The target, a cysteine-rich CPCC family protein from Chryseobacterium: MKDIFEFKASVDNDAYRFTEEIVDSFIAFIESKSVFWGGGYSENYIQGSICCDEKLYIDEEDLQNEIVAYFQKLNDNIEVEISIFGVPKIRFDYLQCFCCGYFTIEERGNYQICPVCFWEDDGGRELTKISSPNHMILKEGRENFSRFGACDERFVKYAIKNPEDKFKKGDL

The starting nanobody: EVQLVESGGGLVQAGGSLRLSCAASGSIFSGDMMGWYRQAPGKQRVVVASIIDADFIRYSNSVKGRFTISRDNAKNTVYLQMNSLKPEDTAVYYCWLWDIDYDKYWGQGTQVTVSS

Folding the sequences together gives this model.
Amino acid sequence: MKDIFEFKASVDNDAYRFTEEIVDSFIAFIESKSVFWGGGYSENYIQGSICCDEKLYIDEEDLQNEIVAYFQKLNDNIEVEISIFGVPKIRFDYLQCFCCGYFTIEERGNYQICPVCFWEDDGGRELTKISSPNHMILKEGRENFSRFGACDERFVKYAIKNPEDKFKKGDL
Amino acid sequence: EVQLVESGGGLVQAGGSLRLSCAASGSIFSGDMMGWYRQAPGKQRVVVASIIDADFIRYSNSVKGRFTISRDNAKNTVYLQMNSLKPEDTAVYYCWLWDIDYDKYWGQGTQVTVSS
């Protein structure tokens, strides 16, 4: 099997939900194109890789357009993003890390480690409440990032150079 | 381009153990962050474990003390040893890699089913 591209279909609100029946229908649609989906879903997103037999020719642009059209027919609030394998994958619709402000978080409160500042995202926004996985308050993590480039001085050795070359940053 | 292939999933009784492997096609570097997430049908994806090196290992609270992540850079492989398995651990487990250029890769997943 070879991966040919990734996609993410998502909604920001309660206007639409990806039910099990919708996902089953999407699987049937994908398989009708002689390709397969590997990935995950929740009520507000479907995402993953599209793959096929290594010897099969696929017009990737045409398939990508068909996937976008498929989701747009379901609901006009669904946003679809496509990422090409073999190209850097900085195209996920990332959420803002509450510690460093870079858009690096795939899903809020999923305990993902931010690759810029190493803050573990527990979903907490309160500046002075202790973050259990980080063992500090968010305000301290922000101050450490401003001073050292990581939420904790112990993680400075893992810190990247020029995260702005890879990620957008927003105001906190 | 990095491709990740998971293996080692299967059916096991509650209380049992499984060892997942994730082989990377191509070189992985000591600074790459690797890990596992899992997704049960209809559930949100949850990061289970992350590793950079011996000084940076993280686990979700639901698996601490039961699961152990490790990596072998010479073999381009990350492992997840899963002990004391519970029915709620039933999910597709995906290996992921965030490389030192901040490109992210993930595999096709391997099914783990824990029967009561």
């Amino acid at each position: 099997m070879k991966d040919i591209f990734e996609f993410k279909a998502s909604v920001d609100n309660d206007a639409y939900r990806f039910t099990e029946e919708i996902v089953d229908s999407f699987i049937a649609f994908i398989e009708s194109k002689s390709v397969f989906w590997g990935g995950g879903y929740s009520e507000n997103y479907i995402q993953g890789s599209i793959c096929c037999d290594e010897k099969l020719y696929i017009d990737e642009e045409d398939l990508q357009n068909e996937i976008v059209a498929y989701f747009q027919k379901l609901n006009d609030n669904i946003e679809v993003e496509i990422s090409i394998f073999g190209v850097p994958k900085i195209r996920f619709d990332y959420l803002q890390c509450f510690c460093c402000g870079y858009f690096t978080i795939e899903e809020r409160g999923n305990y993902q480690i931010c690759p810029v500042c190493f803050w573990e995202d527990d979903g907490g926004r309160e500046l002075t409440k202790i973050s259990s996985p980080n063992h500090m308050i968010l305000k301290e993590g922000r101050e450490n990032f401003s001073r050292f480039g990581a939420c904790d001085e112990r993680f400075v050795k893992y810190a990247i150079k020029n995260p702005e070359d890879k990620f957008k940053k927003g105001d906190l | 381009e990095v491709q990740l292939v998971e293996s080692g999933g299967g059916l096991v009784q509650a209380g049992g153990s499984l060892r997942l492997s994730c082989a990377a096609s191509g070189s992985i570097f000591s600074g790459d962050m690797m890990g596992w997430y899992r997704q049960a049908p209809g559930k949100q994806r949850v990061v289970v474990a992350s590793i950079i090196d011996a000084d940076f290992i993280r686990y979700s609270n639901s698996v601490k003390g039961r699961f152990t992540i490790s990596r072998d850079n010479a073999k381009n492989t990350v492992y997840l040893q899963m002990n004391s398995l519970k029915p709620e651990d039933t999910a597709v487990y995906y290996c992921w890699l965030w490389d030192i250029d901040y490109d992210k890769y993930w595999g096709q997943g391997t099914q783990v089913t824990v029967s009561s």

The site combines strands, loops and short helices. The target's Ile113, Pro115, Phe118, Phe155, Tyr158, Ile160 and Phe167 form a largely nonpolar surface, accompanied by charged residues such as Glu106, Glu120, Lys157 and Lys166. The nanobody meets it with all three CDR loops and part of its framework. Residues are numbered sequentially along each chain, without an antibody numbering scheme. Every complex described here is a computed model, and every outcome is a prediction drawn from such models, not a measurement.

The first design, D55I+I100T, brings a large predicted loss against the starting nanobody. In the binder's CDR2, Asp55 forms a salt bridge with the target's Lys157, which isoleucine cannot do, while Ile100 in CDR3 has no stable contact to give up. The variant cannot be placed reliably on the target. The missing charge is a reasonable suspect, but this pair does not separate the two changes.

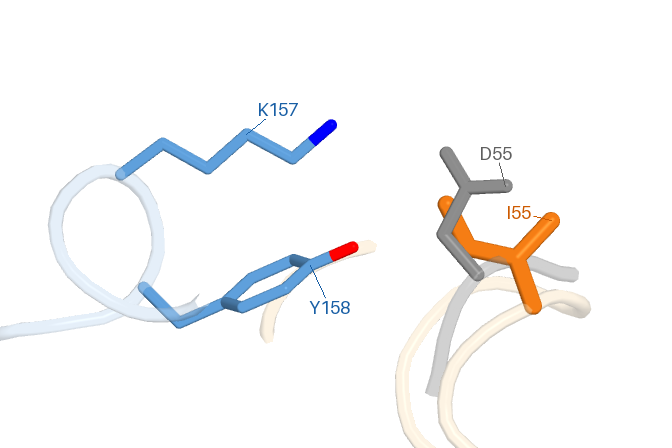
D55I beside the target's Lys157 and Tyr158, with the old side chain in gray, the new one in orange and target residues in blue. The close-ups each come from a single predicted structure, whose polar contacts are dashed; the text follows the consensus of the predictions, so the two can differ.

R58I, also made on the starting nanobody, comes out level in the prediction. Arg58 of CDR2 lies against the target's Ile113 and Phe155, close to the like charge of Arg154. Isoleucine removes that charge and keeps only Ile113. The pose shifts, costing the binder's Phe56 its contact with Ile113 and framework Arg45 its backbone hydrogen bond to the target's Asn110. Relief of repulsion may offset these losses.

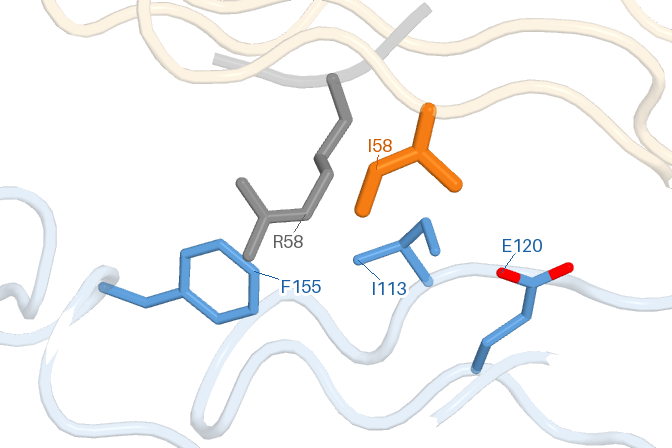
R58I with the target's Ile113, Glu120 and Phe155.

D55I alone falls far behind in the prediction. Once more the carboxylate facing the target's Lys157 is gone, and no dependable pose emerges. This change is therefore enough to produce a loss like that of the first design, without any help from I100T.

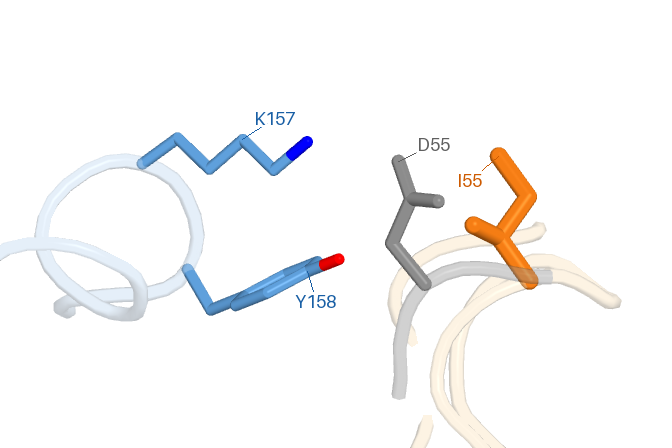
D55I laid onto the earlier pose, near the target's Lys157 and Tyr158.

With R58P+D103N, the prediction is essentially unchanged. Proline still reaches the target's Ile113 but not Phe155. In CDR3, Asp103 only grazes the target's Lys89 and Lys166, and asparagine grazes just the latter. As the pose moves, the binder's Arg45 loses its hydrogen bond to Asn110 while its Gln44 gains one to the backbone of Arg108. Neither replaced charge appears essential in this setting.

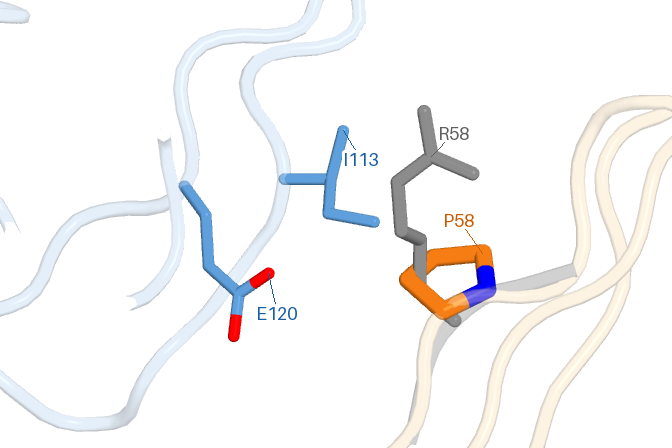
R58P near the target's Ile113 and Glu120, with the earlier binder laid onto the new pose.

D32W gives a predicted gain. Asp32 in CDR1 has no lasting contact with the target, whereas tryptophan, in an adjusted pose, lies against Pro115, Phe118 and Ile160 and forms a hydrogen bond to the backbone of Tyr158. An indole suits such a spot, since its broad face can cover nonpolar side chains while its NH can donate to a carbonyl. This design becomes the running best, and Trp32 is carried forward.

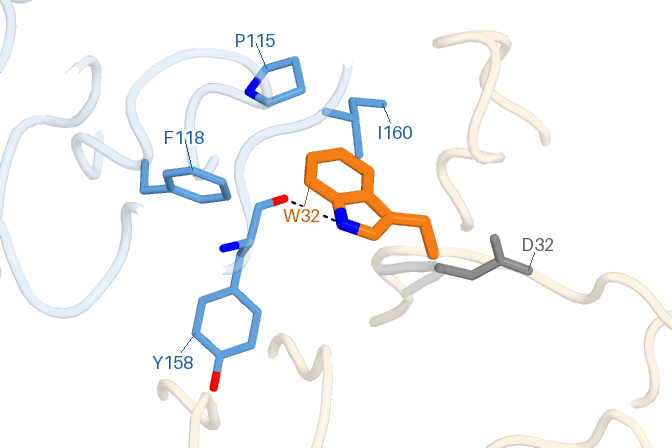
D32W among the target's Pro115, Phe118, Tyr158 and Ile160.

W32D+M33R produces a large predicted loss against the new running best. It removes the tryptophan and replaces neighbouring Met33, which rests on the target's Ile113 and Phe118, and the model no longer settles on a credible arrangement. Because W32D merely restores the starting residue, and the starting nanobody does have a modelled pose, arginine probably adds harm by bringing a charge to a nonpolar patch.

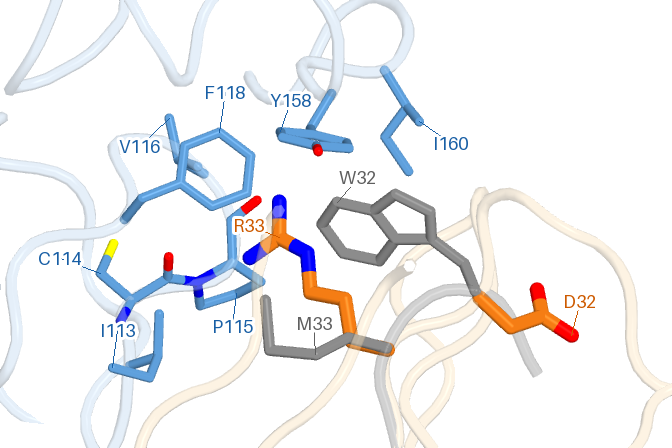
W32D+M33R laid onto the earlier pose, with target residues including Ile113, Pro115, Phe118 and Ile160.

F56K+R58S also comes out far behind in the prediction. In the running best, the binder's Phe56 nestles among the target's Ile113, Phe118, Phe155 and Tyr158. Arg58 touches Ile113 and, in this pose, forms a salt bridge with Glu120 and a hydrogen bond to the backbone of Pro133.

Lysine at 56 lets go of Tyr158 but pairs with Glu120 and bonds to the Phe118 backbone, and serine at 58 bonds to Glu120 and the Tyr111 backbone. The binder shifts and makes further contacts, yet its Trp32 leaves Phe118 and Ile160, and its Arg45 loses a salt bridge with Glu107. New polar links seem to be poor compensation for disturbed aromatic packing, though neither change is tested alone.

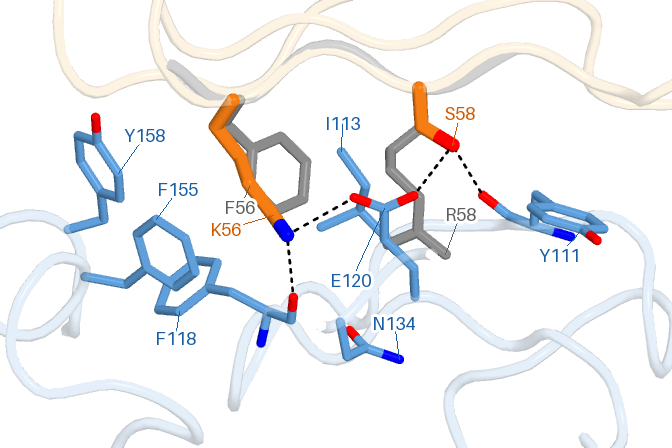
F56K+R58S with target residues including Ile113, Phe118, Glu120 and Tyr158, the earlier binder laid onto the new pose.

D55I, now made alongside Trp32, is again a large predicted loss. This time a pose is available to inspect. The salt bridge to the target's Lys157 disappears, and isoleucine only brushes Tyr158. The binder's Phe56 gains Arg154 but loses Phe118, its Trp32 loses Ile160, and its Arg45 parts from Glu107. Asp55 may thus help to position the binder so that other residues can fit.

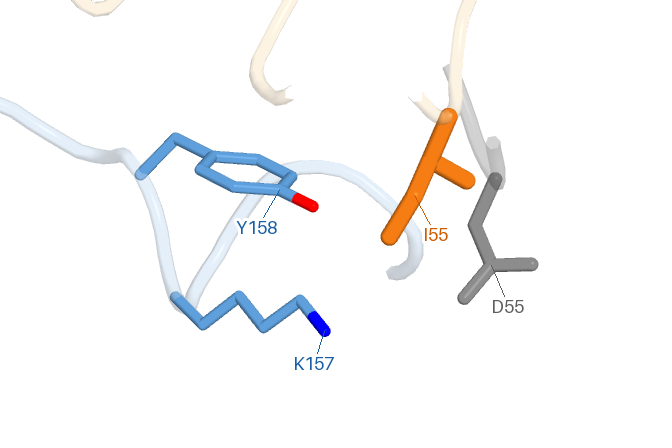
D55I next to the target's Lys157 and Tyr158.

W32I comes out behind in the prediction. Isoleucine holds none of the tryptophan's contacts with the target's Pro115, Phe118, Ile160 or Tyr158, and the bridge from binder Arg45 to Glu107 also lapses. Being nonpolar is apparently not enough here. The position seems to need the reach of the indole, and perhaps its hydrogen bond.

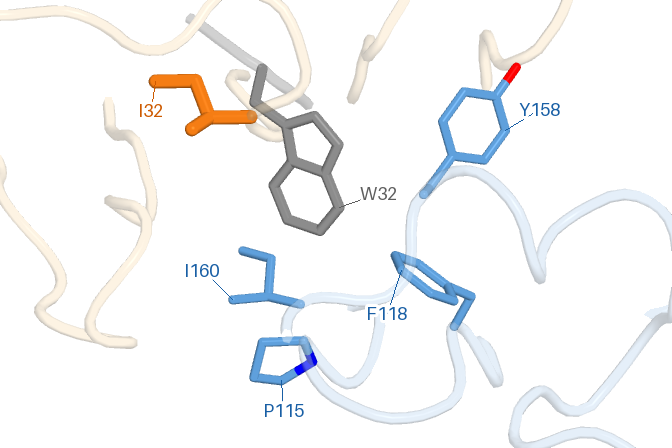
W32I with the target's Pro115, Phe118, Tyr158 and Ile160.

R58H makes little difference to the prediction. Histidine gives up the arginine's links to the target's Glu120 and Pro133, keeps Ile113 and adds Phe155, while the binder's Ile52 loses touch with Phe118. The salt bridge at this position looks dispensable, and the running best keeps its place.

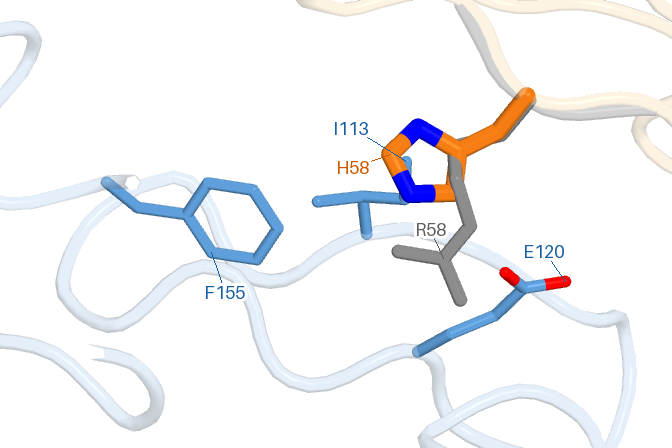
R58H near the target's Ile113, Glu120 and Phe155, with the earlier binder laid onto the new pose.

For W32D+I100P, the result is a large predicted loss. Aspartate again finds no steady partner where tryptophan covered the target's Pro115, Phe118 and Ile160. The binder's Ile100, which rests against Ile160 in the running best, becomes a proline that scarcely reaches it. The pose moves and the Arg45 bridge to Glu107 breaks. Both changes uncover Ile160, and proline may also constrain CDR3 unfavourably.

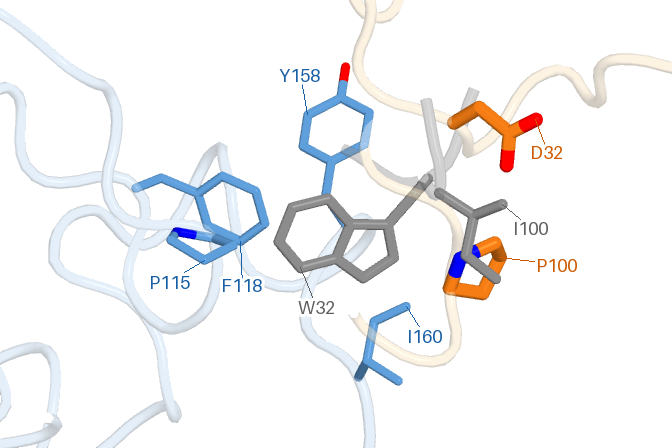
W32D+I100P with the target's Pro115, Phe118, Tyr158 and Ile160.

F56Y+W98M trails the running best in the prediction. Tyrosine retains all the partners of Phe56, but methionine in place of CDR3's Trp98 keeps the target's Pro115 and loses Phe167. In the shifted pose, the binder's Met33 leaves Ile113 and its Ile52 leaves Phe118. The contacts point toward the missing tryptophan ring, although the added hydroxyl at 56 could share the responsibility.

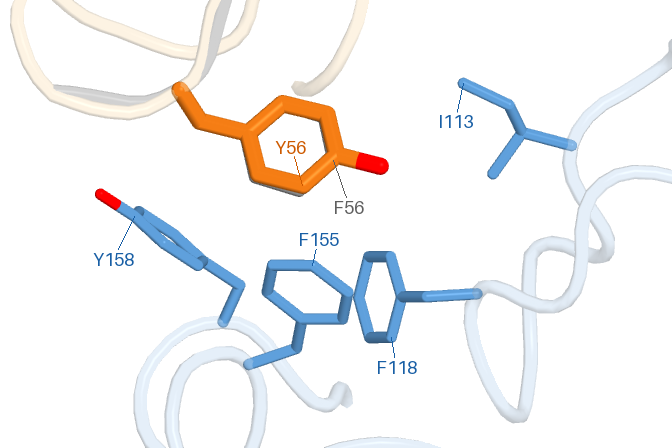
F56Y among the target's Ile113, Phe118, Phe155 and Tyr158, with the earlier binder laid onto the new pose.

F56L yields a predicted loss. Leucine still meets the target's Phe155 and Tyr158 but no longer reaches Ile113 or Phe118. With no other contact changing, the likely explanation is that a smaller aliphatic side chain cannot span this largely aromatic cluster as a ring does.

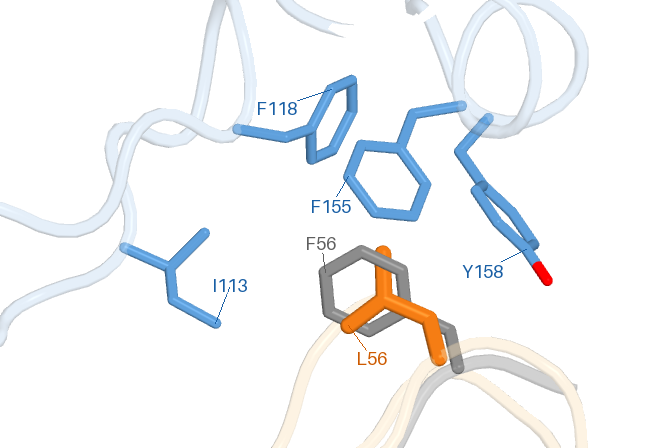
F56L among the target's Ile113, Phe118, Phe155 and Tyr158.

F29I+R58I comes out ahead in the prediction. Position 29 in CDR1 has no stable target contact with either side chain. Isoleucine at 58 keeps the target's Ile113 and gives up Glu120 and Pro133, and the binder's Ile52 loses Phe118. These contacts do not explain the gain. R58I was neutral on the starting nanobody but is not tested alone with Trp32, so neither change can take the credit. Both are carried forward in the new running best.

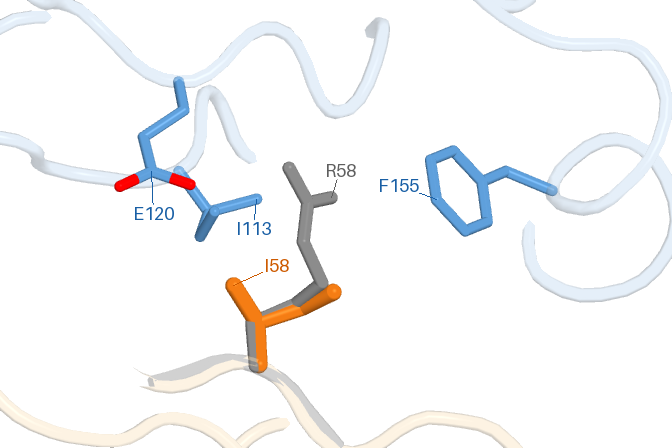
R58I near the target's Ile113, Glu120 and Phe155, with the earlier binder laid onto the new pose.

D55W+Y102Q leads to a large predicted loss. Tyr102 in CDR3 lies against the target's Pro115, Val116, Ile160, Pro163, Lys166 and Phe167, and forms a hydrogen bond to the Ile160 backbone. Glutamine is unlikely to fill that space as well. Asp55 by now only skims Lys157 and Tyr158, though replacing it has been costly every time. The variant has no trustworthy pose, and either change could be responsible.

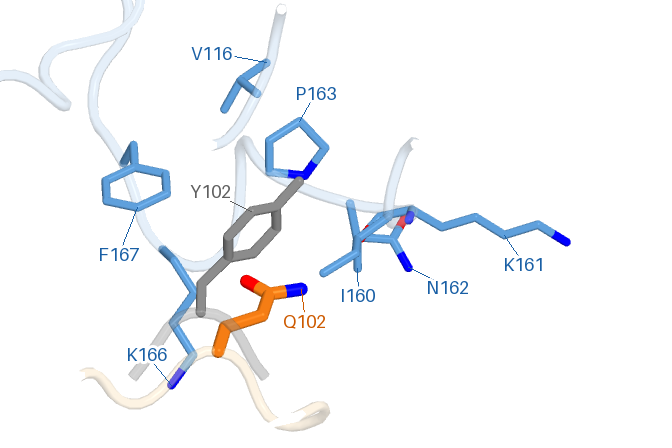
Y102Q laid onto the earlier pose, with target residues including Val116, Ile160, Pro163, Lys166 and Phe167.

The best design overall carries F29I+D32W+R58I. It comes out far ahead of the starting nanobody in the prediction, and its interface is modelled with moderate confidence.

Its sequence: EVQLVESGGGLVQAGGSLRLSCAASGSIISGWMMGWYRQAPGKQRVVVASIIDADFIIYSNSVKGRFTISRDNAKNTVYLQMNSLKPEDTAVYYCWLWDIDYDKYWGQGTQVTVSS

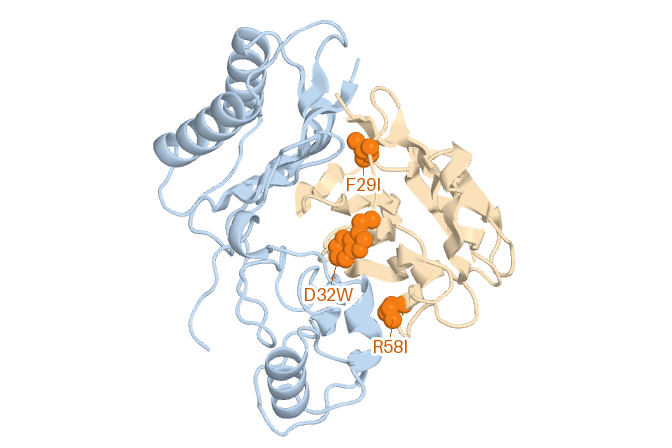
The whole final complex, with the target in pale blue, the binder in pale orange and the side chains that differ from the start as orange spheres.

For this target, the predictions favor large rings spread over the nonpolar surface. The clearest cases are the binder's Trp32, covering Pro115, Phe118 and Ile160, and its Phe56, beside Phe118, Phe155 and Tyr158. Smaller aliphatic replacements fall behind at both. Trp98 and Tyr102 extend the cover toward the target's Phe167, with Met33 and Ile100 supplying further nonpolar contact, although the evidence for these four comes only from paired changes.

The predictions also favor keeping Asp55 near the target's Lys157, even though their salt bridge does not persist in the final model. Position 58 is permissive, accepting several side chains that touch the target's Ile113, and Ile29 is retained without a clear role. The changes to avoid are bulky nonpolar residues at 55, shrinking the aromatic side chains, and, on less direct evidence, positive charges at 33 or 56.